# Substitutions at a nanobody interface with a DUF4214 domain protein

The target is a DUF4214 domain-containing protein from Oscillatoriales; the chain shown may be one domain of it. The binder is a nanobody of 121 residues. Both chains are numbered sequentially from their first residue, so the binder numbers do not follow an antibody scheme.

Target sequence: MNPEATQRLQESIQKTLSTHAKSDKSYLWMAYWVIFEREADADGLEGWLNDIKSGLSRADVIKKMVESSEFKKRLSDVTS

Starting binder sequence: QVQLQESGGGLEQPGGSLRLSCATSGVSSDILMVGWYRQAPGKQRELVATFLSGIRTFYADFVEGRFTISRDNAKNTVYLQMNGLRPEDTAVYYCHAAVDDYETEDIYDYWGQGTQVTVSS

In silico complex, binder last:
Amino acid sequence: MNPEATQRLQESIQKTLSTHAKSDKSYLWMAYWVIFEREADADGLEGWLNDIKSGLSRADVIKKMVESSEFKKRLSDVTS
Amino acid sequence: QVQLQESGGGLEQPGGSLRLSCATSGVSSDILMVGWYRQAPGKQRELVATFLSGIRTFYADFVEGRFTISRDNAKNTVYLQMNGLRPEDTAVYYCHAAVDDYETEDIYDYWGQGTQVTVSS
Repeated sequence: MNPEATQRLQESIQKTLSTHAKSDKSYLWMAYWVIFEREADADGLEGWLNDIKSGLSRADVIKKMVESSEFKKRLSDVTS
Repeated sequence: QVQLQESGGGLEQPGGSLRLSCATSGVSSDILMVGWYRQAPGKQRELVATFLSGIRTFYADFVEGRFTISRDNAKNTVYLQMNGLRPEDTAVYYCHAAVDDYETEDIYDYWGQGTQVTVSS
């Protein structure tokens, strides 16, 4: 996926989650479903929550999720 | 307190249809997800179909377009229309909701009692 398409995907996800999520935890929980199509694990949620508490923005979290190896593998599997 | 009540299970022939219903009540917080899981004997519970609130619907790959999730907000009821039933669809079907409890800052899963769907072989 080219950089422009990746940025549009990130922005669309950020807008959607911000519209529907009330708290950082629900934002992250819904992000797992939107991005990874699975329920977030407890360790993953805790890690992201600590990152946000330490100053990482919600937008930065979404960027890291869509750049992750898990997401890249999921995109590869969908195209096959 | 959140309560989920399923109905509509039963015995069907291959190729038959069933409509499952789930009445929801007692929700005072945000529902993040509501839908259907199933569990066959000796297998793990697996997603069938669900609404991610306000965003999209998910269907498991094995559904292959045969099942449709829908809702009636006036009745606080979620439905699973099951068409083209196969023996491998035999399982207990559970209504599921994930609820965001703003007081505890936690997300809770609620499950119905389950309704048996049996498709003869």

The site on the target combines two helical stretches with nearby loops. Thr16, Leu17 and His20 lie on one helical stretch; Lys25, Ser26, Trp29, Met30, Trp33 and Val34 lie on another. Lys22 and Ser23 sit in the loop between them, and Glu37 and Glu39 in a loop beyond. The surface is therefore greasy and aromatic at its centre, with lysines on one side and glutamates on another.

In the starting binder, Leu32 and Met33 of CDR1 pack against the target's tryptophans. CDR2 covers Met30, Trp33 and the His20 region, while CDR3 reaches Lys22, Lys25, Ser26 and Trp29.

All structures and effects described here are computed; none has been tested at the bench. Each mutant is compared with the incumbent, the best design so far, which at first is the starting binder.

## 1. G54D with D100E

G54D in CDR2 and D100E in CDR3, against the target: predicted favorable. Gly54 offers only a backbone hydrogen bond to the target's His20, whereas Asp54 forms a hydrogen bond to the same histidine. Asp100 hydrogen-bonds to the target's Ser26, and the longer Glu100 reaches both Ser23 and Ser26. The added polar reach plausibly helps, though the two contributions cannot be separated. Both substitutions are carried forward, and this mutant becomes the incumbent.

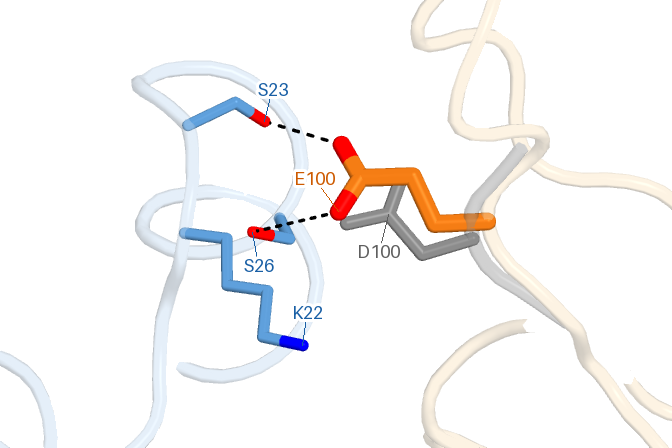
Close-up of D100E, with the old side chain in gray, the new one in orange and the target's Lys22, Ser23 and Ser26 in blue. The close-ups each come from a single predicted structure, whose polar contacts are dashed; only those that persist from model to model count as bonds in the text.

## 2. D54Q with E100D

With D54Q in CDR2 and E100D in CDR3 in place, predicted binding falls. Asp54 hydrogen-bonds to the target's His20, while Gln54 hardly reaches it. Asp100 keeps its bond to the target's Ser26 but gives up the one to Ser23. The loss of polar contacts at both positions is a likely reason, with neither substitution isolated. The incumbent stands.

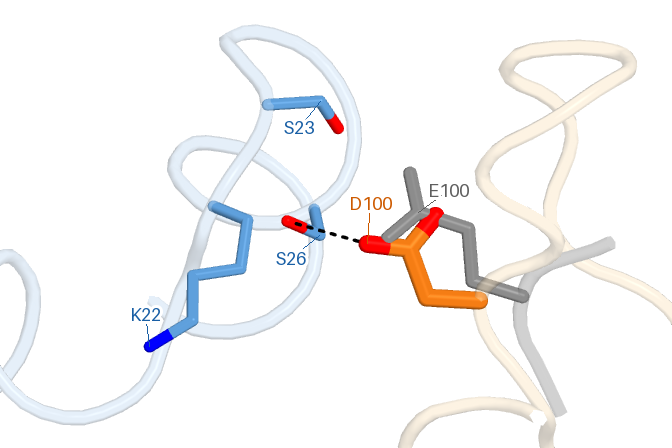
Close-up of E100D beside the target's Lys22, Ser23 and Ser26.

## 3. L32R with L52I

Against the target, the mutant with L32R in CDR1 and L52I in CDR2 is predicted to perform far worse than the incumbent. Leu32 packs on the target's Ser26 and Trp29; Arg32 still lies against Trp29, touches Met30 and gains hydrogen bonds to Ser26 and the backbone of His20. Ile52 keeps Trp33 but loses the Met30 contact made by Leu52. One possible cost is the arginine's positive charge on a site that already presents lysines, but the pair leaves the cause open. The incumbent is unchanged.

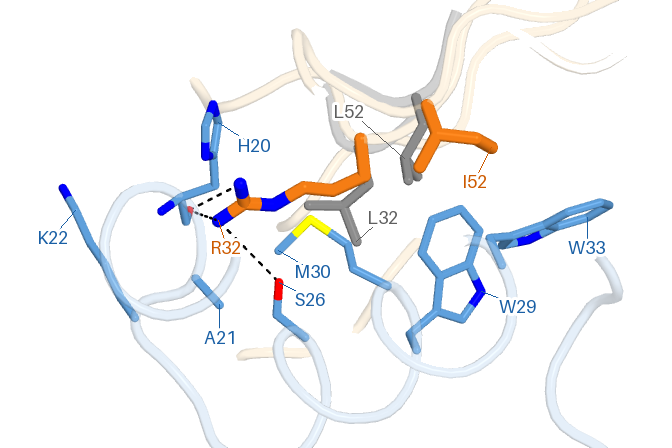
Close-up of L32R and L52I, with the target's His20, Ala21, Lys22, Ser26, Trp29, Met30 and Trp33.

## 4. I55T with E100Y

I55T in CDR2 and E100Y in CDR3, against the target: strongly unfavorable, by prediction. In the incumbent, Ile55 packs on the target's Thr16 and His20, and Glu100 hydrogen-bonds to Ser23 and Ser26. The model does not place this mutant reliably on the target, so its new contacts cannot be read. Threonine is smaller and more polar than isoleucine, and tyrosine lacks glutamate's charge; either change could contribute. Neither is kept.

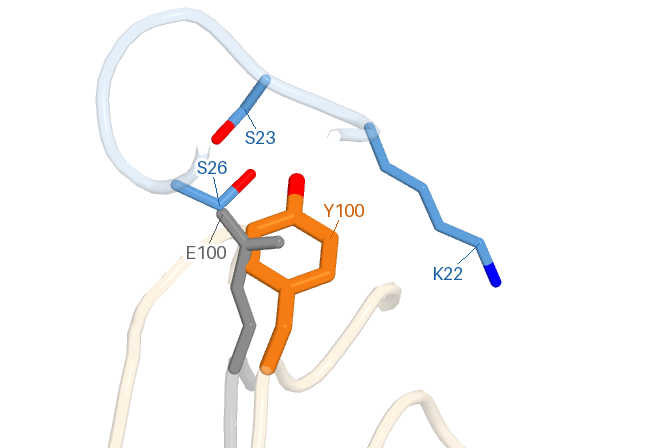
Close-up of E100Y laid onto the earlier design's pose, near the target's Lys22, Ser23 and Ser26.

## 5. D54G with E100Y

With D54G in CDR2 and E100Y in CDR3 in place, predicted binding falls. Gly54 restores the starting residue and its backbone hydrogen bond to the target's His20, in place of the bond made by Asp54. Tyr100 swaps Glu100's hydrogen bonds to Ser23 and Ser26 for packing against Ser23, Lys25 and Ser26. The salt bridge from the binder's Asp30 to the target's Lys22 also disappears. Reduced negative charge beside the lysines may matter, but the two substitutions are not separated. The incumbent remains.

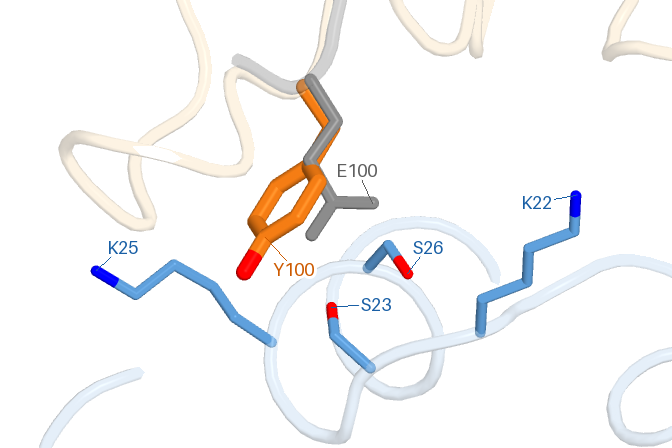
Close-up of E100Y against the target's Lys22, Ser23, Lys25 and Ser26.

## 6. D30Y

Against the target, the D30Y mutant is predicted to perform on par with the incumbent. Asp30, in CDR1, packs on the target's Lys22 and forms a salt bridge with it. Tyr30 keeps the packing, loses the salt bridge and gains a hydrogen bond to the backbone of His20. The exchange of one polar contact for another may explain the balance. The substitution is not carried forward.

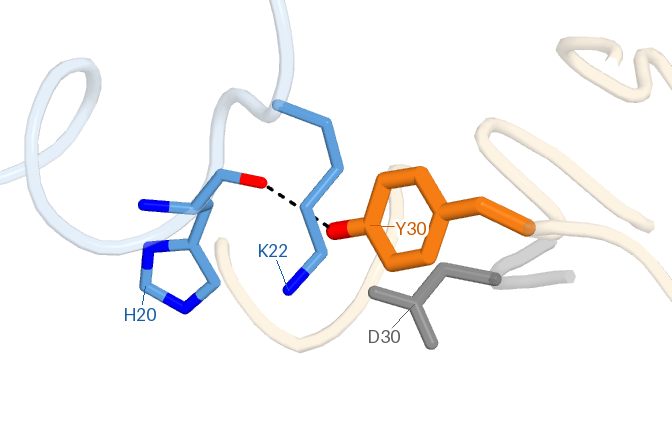
Close-up of D30Y near the target's His20 and Lys22.

## 7. L52F with I55D

L52F and I55D, both in CDR2, against the target: strongly unfavorable, by prediction. Leu52 packs on the target's Met30 and Trp33, and Phe52 keeps only Trp33. Ile55 packs on Thr16 and His20, whereas Asp55 makes no lasting contact. The binder also shifts on the target, and its Phe58 loses Trp33. A charged side chain is a poor substitute for greasy packing, which may account for part of the loss, though L52F is not ruled out. The incumbent stays.

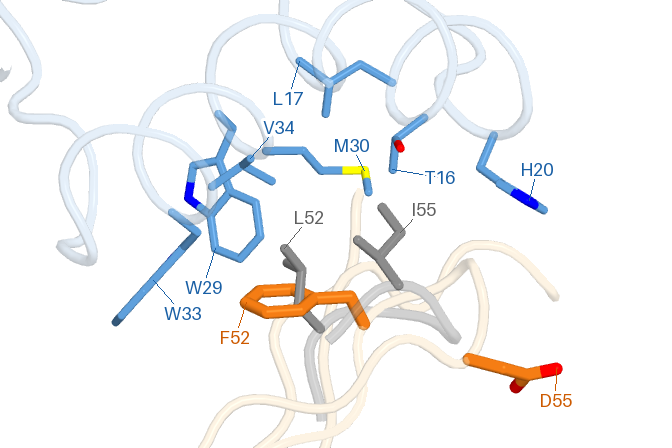
Close-up of L52F and I55D, with the target's Thr16, Leu17, His20, Trp29, Met30, Trp33 and Val34.

## 8. V34N

With V34N in place, predicted binding stays level. The binder's Val34, in CDR1, has no lasting contact with the target, and neither does Asn34. The one recorded change is elsewhere: the binder's Arg56 loses its hydrogen bond to the backbone of the target's own Val34. A position away from the interface would be expected to have little direct influence. The incumbent keeps its valine.

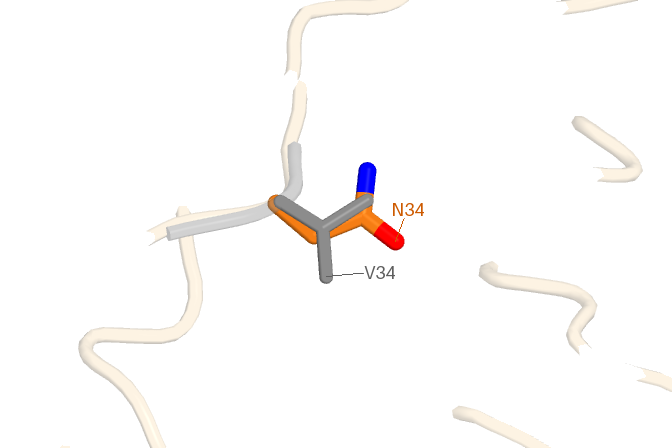
Close-up of V34N, where no target residue is near enough to be drawn.

## 9. I107N

Against the target, the I107N mutant is predicted to perform far worse than the incumbent. Ile107, in CDR3, packs on the target's Lys25 and Trp29. Asn107 leaves both and turns to Ser26, with a hydrogen bond and some packing. Glu100 gains hydrogen bonds to the backbone of Lys22 and Ser23, but these do not rescue the prediction. The likely reason is that a polar side chain replaces a greasy one beside a tryptophan. As a lone substitution, this isolates the effect to position 107. It is not kept.

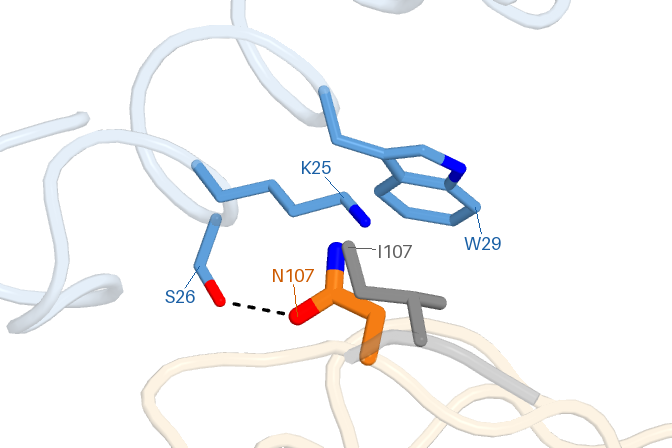
Close-up of I107N, with the target's Lys25, Ser26 and Trp29.

## 10. M33Y

M33Y in CDR1, against the target: strongly unfavorable, by prediction. Met33 packs on the target's Trp29 and Trp33, and Tyr33 packs on the same two residues. The listed contacts therefore do not explain the drop. Tyrosine is bulkier, more rigid and carries a polar hydroxyl, so a poorer fit between the tryptophans is possible but not shown. The incumbent retains methionine.

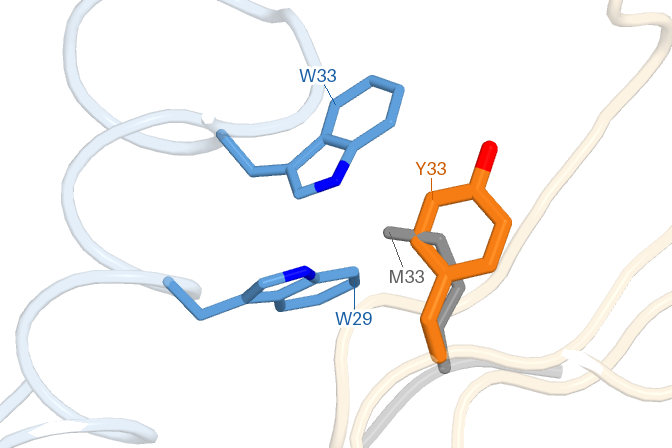
Close-up of M33Y between the old and new side chains and the target's Trp29 and Trp33.

## 11. L32P with I107P

With L32P in CDR1 and I107P in CDR3 in place, predicted binding falls sharply. Pro32 keeps Leu32's packing on the target's Trp29 but loses Ser26. Pro107 loses Ile107's contacts with Lys25 and Trp29 altogether. Less greasy contact around Trp29 is a reasonable explanation, though the shares of the two prolines are unknown. Neither is carried forward.

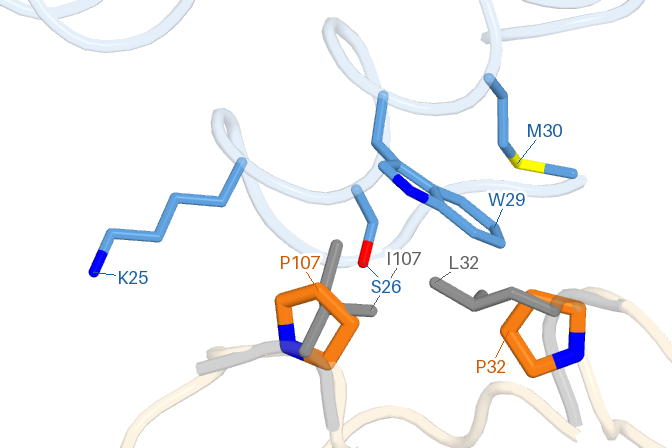
Close-up of L32P and I107P, with the target's Lys25, Ser26, Trp29 and Met30.

## 12. S53A with I107M

Against the target, the mutant with S53A in CDR2 and I107M in CDR3 is predicted to perform worse than the incumbent. Ser53 makes only marginal contact with the target's His20, while Ala53 packs on it. Met107 keeps Ile107's packing on Lys25 and Trp29 and adds Ser26. These local gains do not explain the result. Elsewhere, the binder loses Asp30's salt bridge to Lys22 and Leu32's packing on Ser26, which may offset them. The incumbent is unchanged.

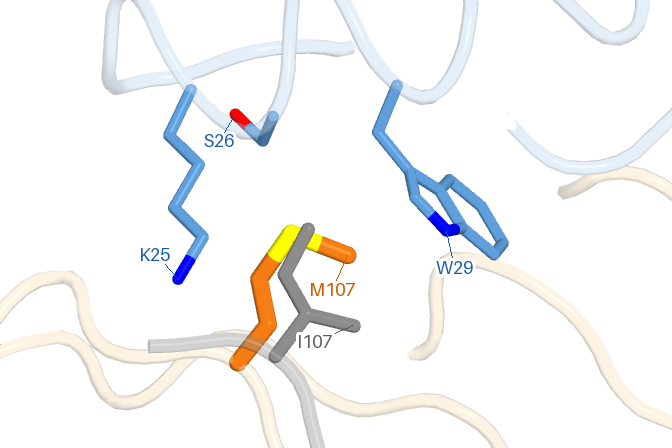
Close-up of I107M, with the target's Lys25, Ser26 and Trp29.

## 13. S53M

S53M in CDR2, against the target: predicted favorable. Ser53 scarcely meets the target's His20, whereas Met53 packs on both His20 and Met30. The longer, greasy side chain probably covers more of this surface, and because it is the only substitution, the gain belongs to it. S53M joins G54D and D100E in the new incumbent.

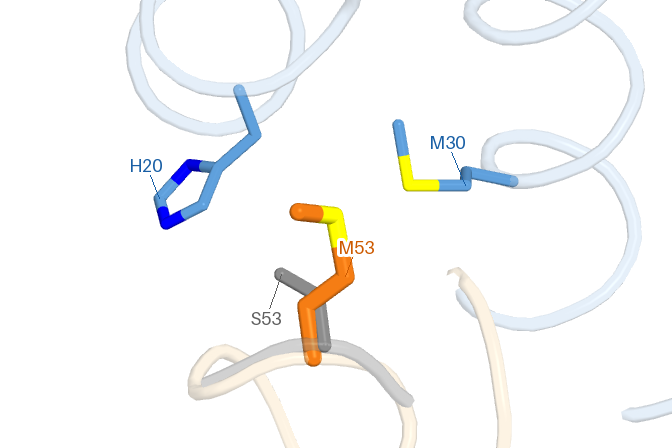
Close-up of S53M, with the target's His20 and Met30.

## 14. E105L

With E105L in place, predicted binding stays level. Glu105, in CDR3, packs on the target's Ser23; Leu105 gives that up for a faint contact with Lys25. Both contacts are small, which fits a negligible effect. The incumbent keeps glutamate.

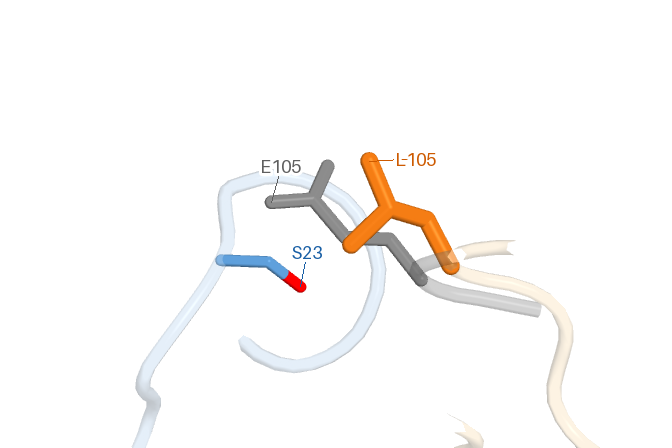
Close-up of E105L near the target's Ser23.

## 15. D30E with L32H

Against the target, the mutant with D30E and L32H, both in CDR1, is predicted to perform worse than the incumbent. Glu30 loses Asp30's salt bridge and most of its contact with the target's Lys22. His32 still packs on Trp29, adds Met30 and hydrogen-bonds to Ser26. Meanwhile, Glu100 loses its hydrogen bond to Ser26, and Ile107 its packing on Lys25. Histidine is more polar than leucine, which may weaken the greasy contact, but the pair hides which substitution matters. Neither is kept.

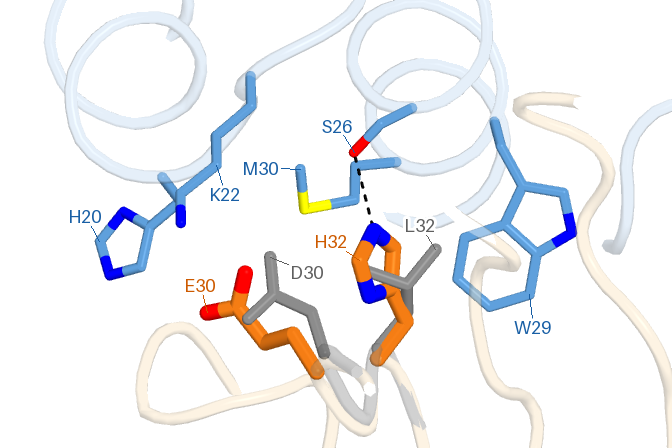
Close-up of D30E and L32H, with the target's His20, Lys22, Ser26, Trp29 and Met30.

## 16. D109S

D109S in CDR3, against the target: no effect, by prediction. Asp109 sits near the target's Glu39, and the two negative charges should repel. Ser109 removes that charge but makes no lasting contact of its own. The repulsion is presumably weak here. The substitution is not carried forward.

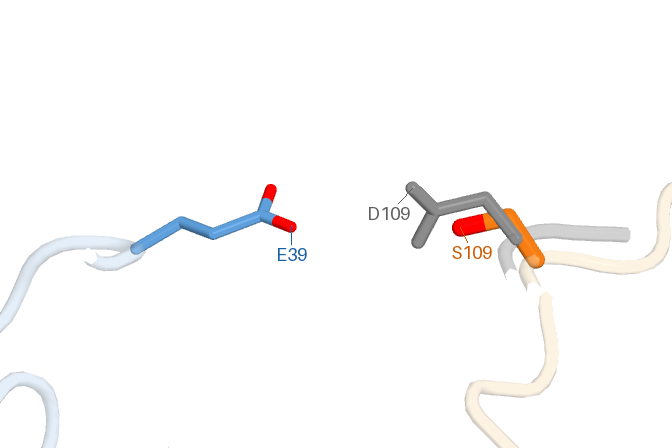
Close-up of D109S near the target's Glu39.

## The overall best design

The overall best is the starting binder with S53M, G54D and D100E. Its predicted binding is far better than that of the start, and its modelled interface is confident.

Final binder sequence: QVQLQESGGGLEQPGGSLRLSCATSGVSSDILMVGWYRQAPGKQRELVATFLMDIRTFYADFVEGRFTISRDNAKNTVYLQMNGLRPEDTAVYYCHAAVEDYETEDIYDYWGQGTQVTVSS

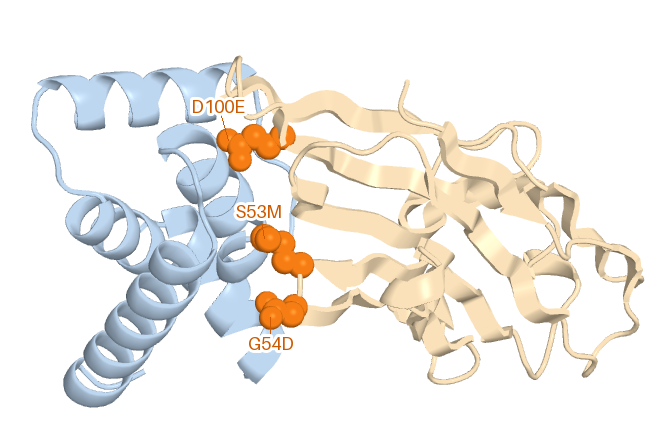
The whole final complex, with the target in pale blue, the binder in pale orange and the side chains that differ from the start as orange spheres.

## What this target wants from a binder

The predictions favor a greasy core against the target's Trp29, Met30 and Trp33. Binder positions 33 and 107 have the clearest support: methionine is preferred to tyrosine at 33, and isoleucine to asparagine at 107. Leucine at 32 and 52 and isoleucine at 55 fit the same picture, but their replacements are tried only in pairs, so the evidence is weaker. At 53, a long, greasy methionine that covers His20 and Met30 is favored over serine.

Around this core, the predictions favor acidic side chains that meet polar partners: aspartate at 54 for His20, and glutamate at 100 for Ser23 and Ser26. These two arrive together, so their separate worth is unresolved. Asp106, never varied, forms a salt bridge with Lys25 and is sensibly left alone. Asp30 pairs with Lys22, yet tyrosine does as well there.

What to avoid is polar or charged replacement within the greasy core, and proline at 32 and 107 together. Extra contacts are no guarantee either, as I107M with S53A shows. Positions 34, 105 and 109 tolerate the single substitutions tried, which makes them natural places to adjust other properties.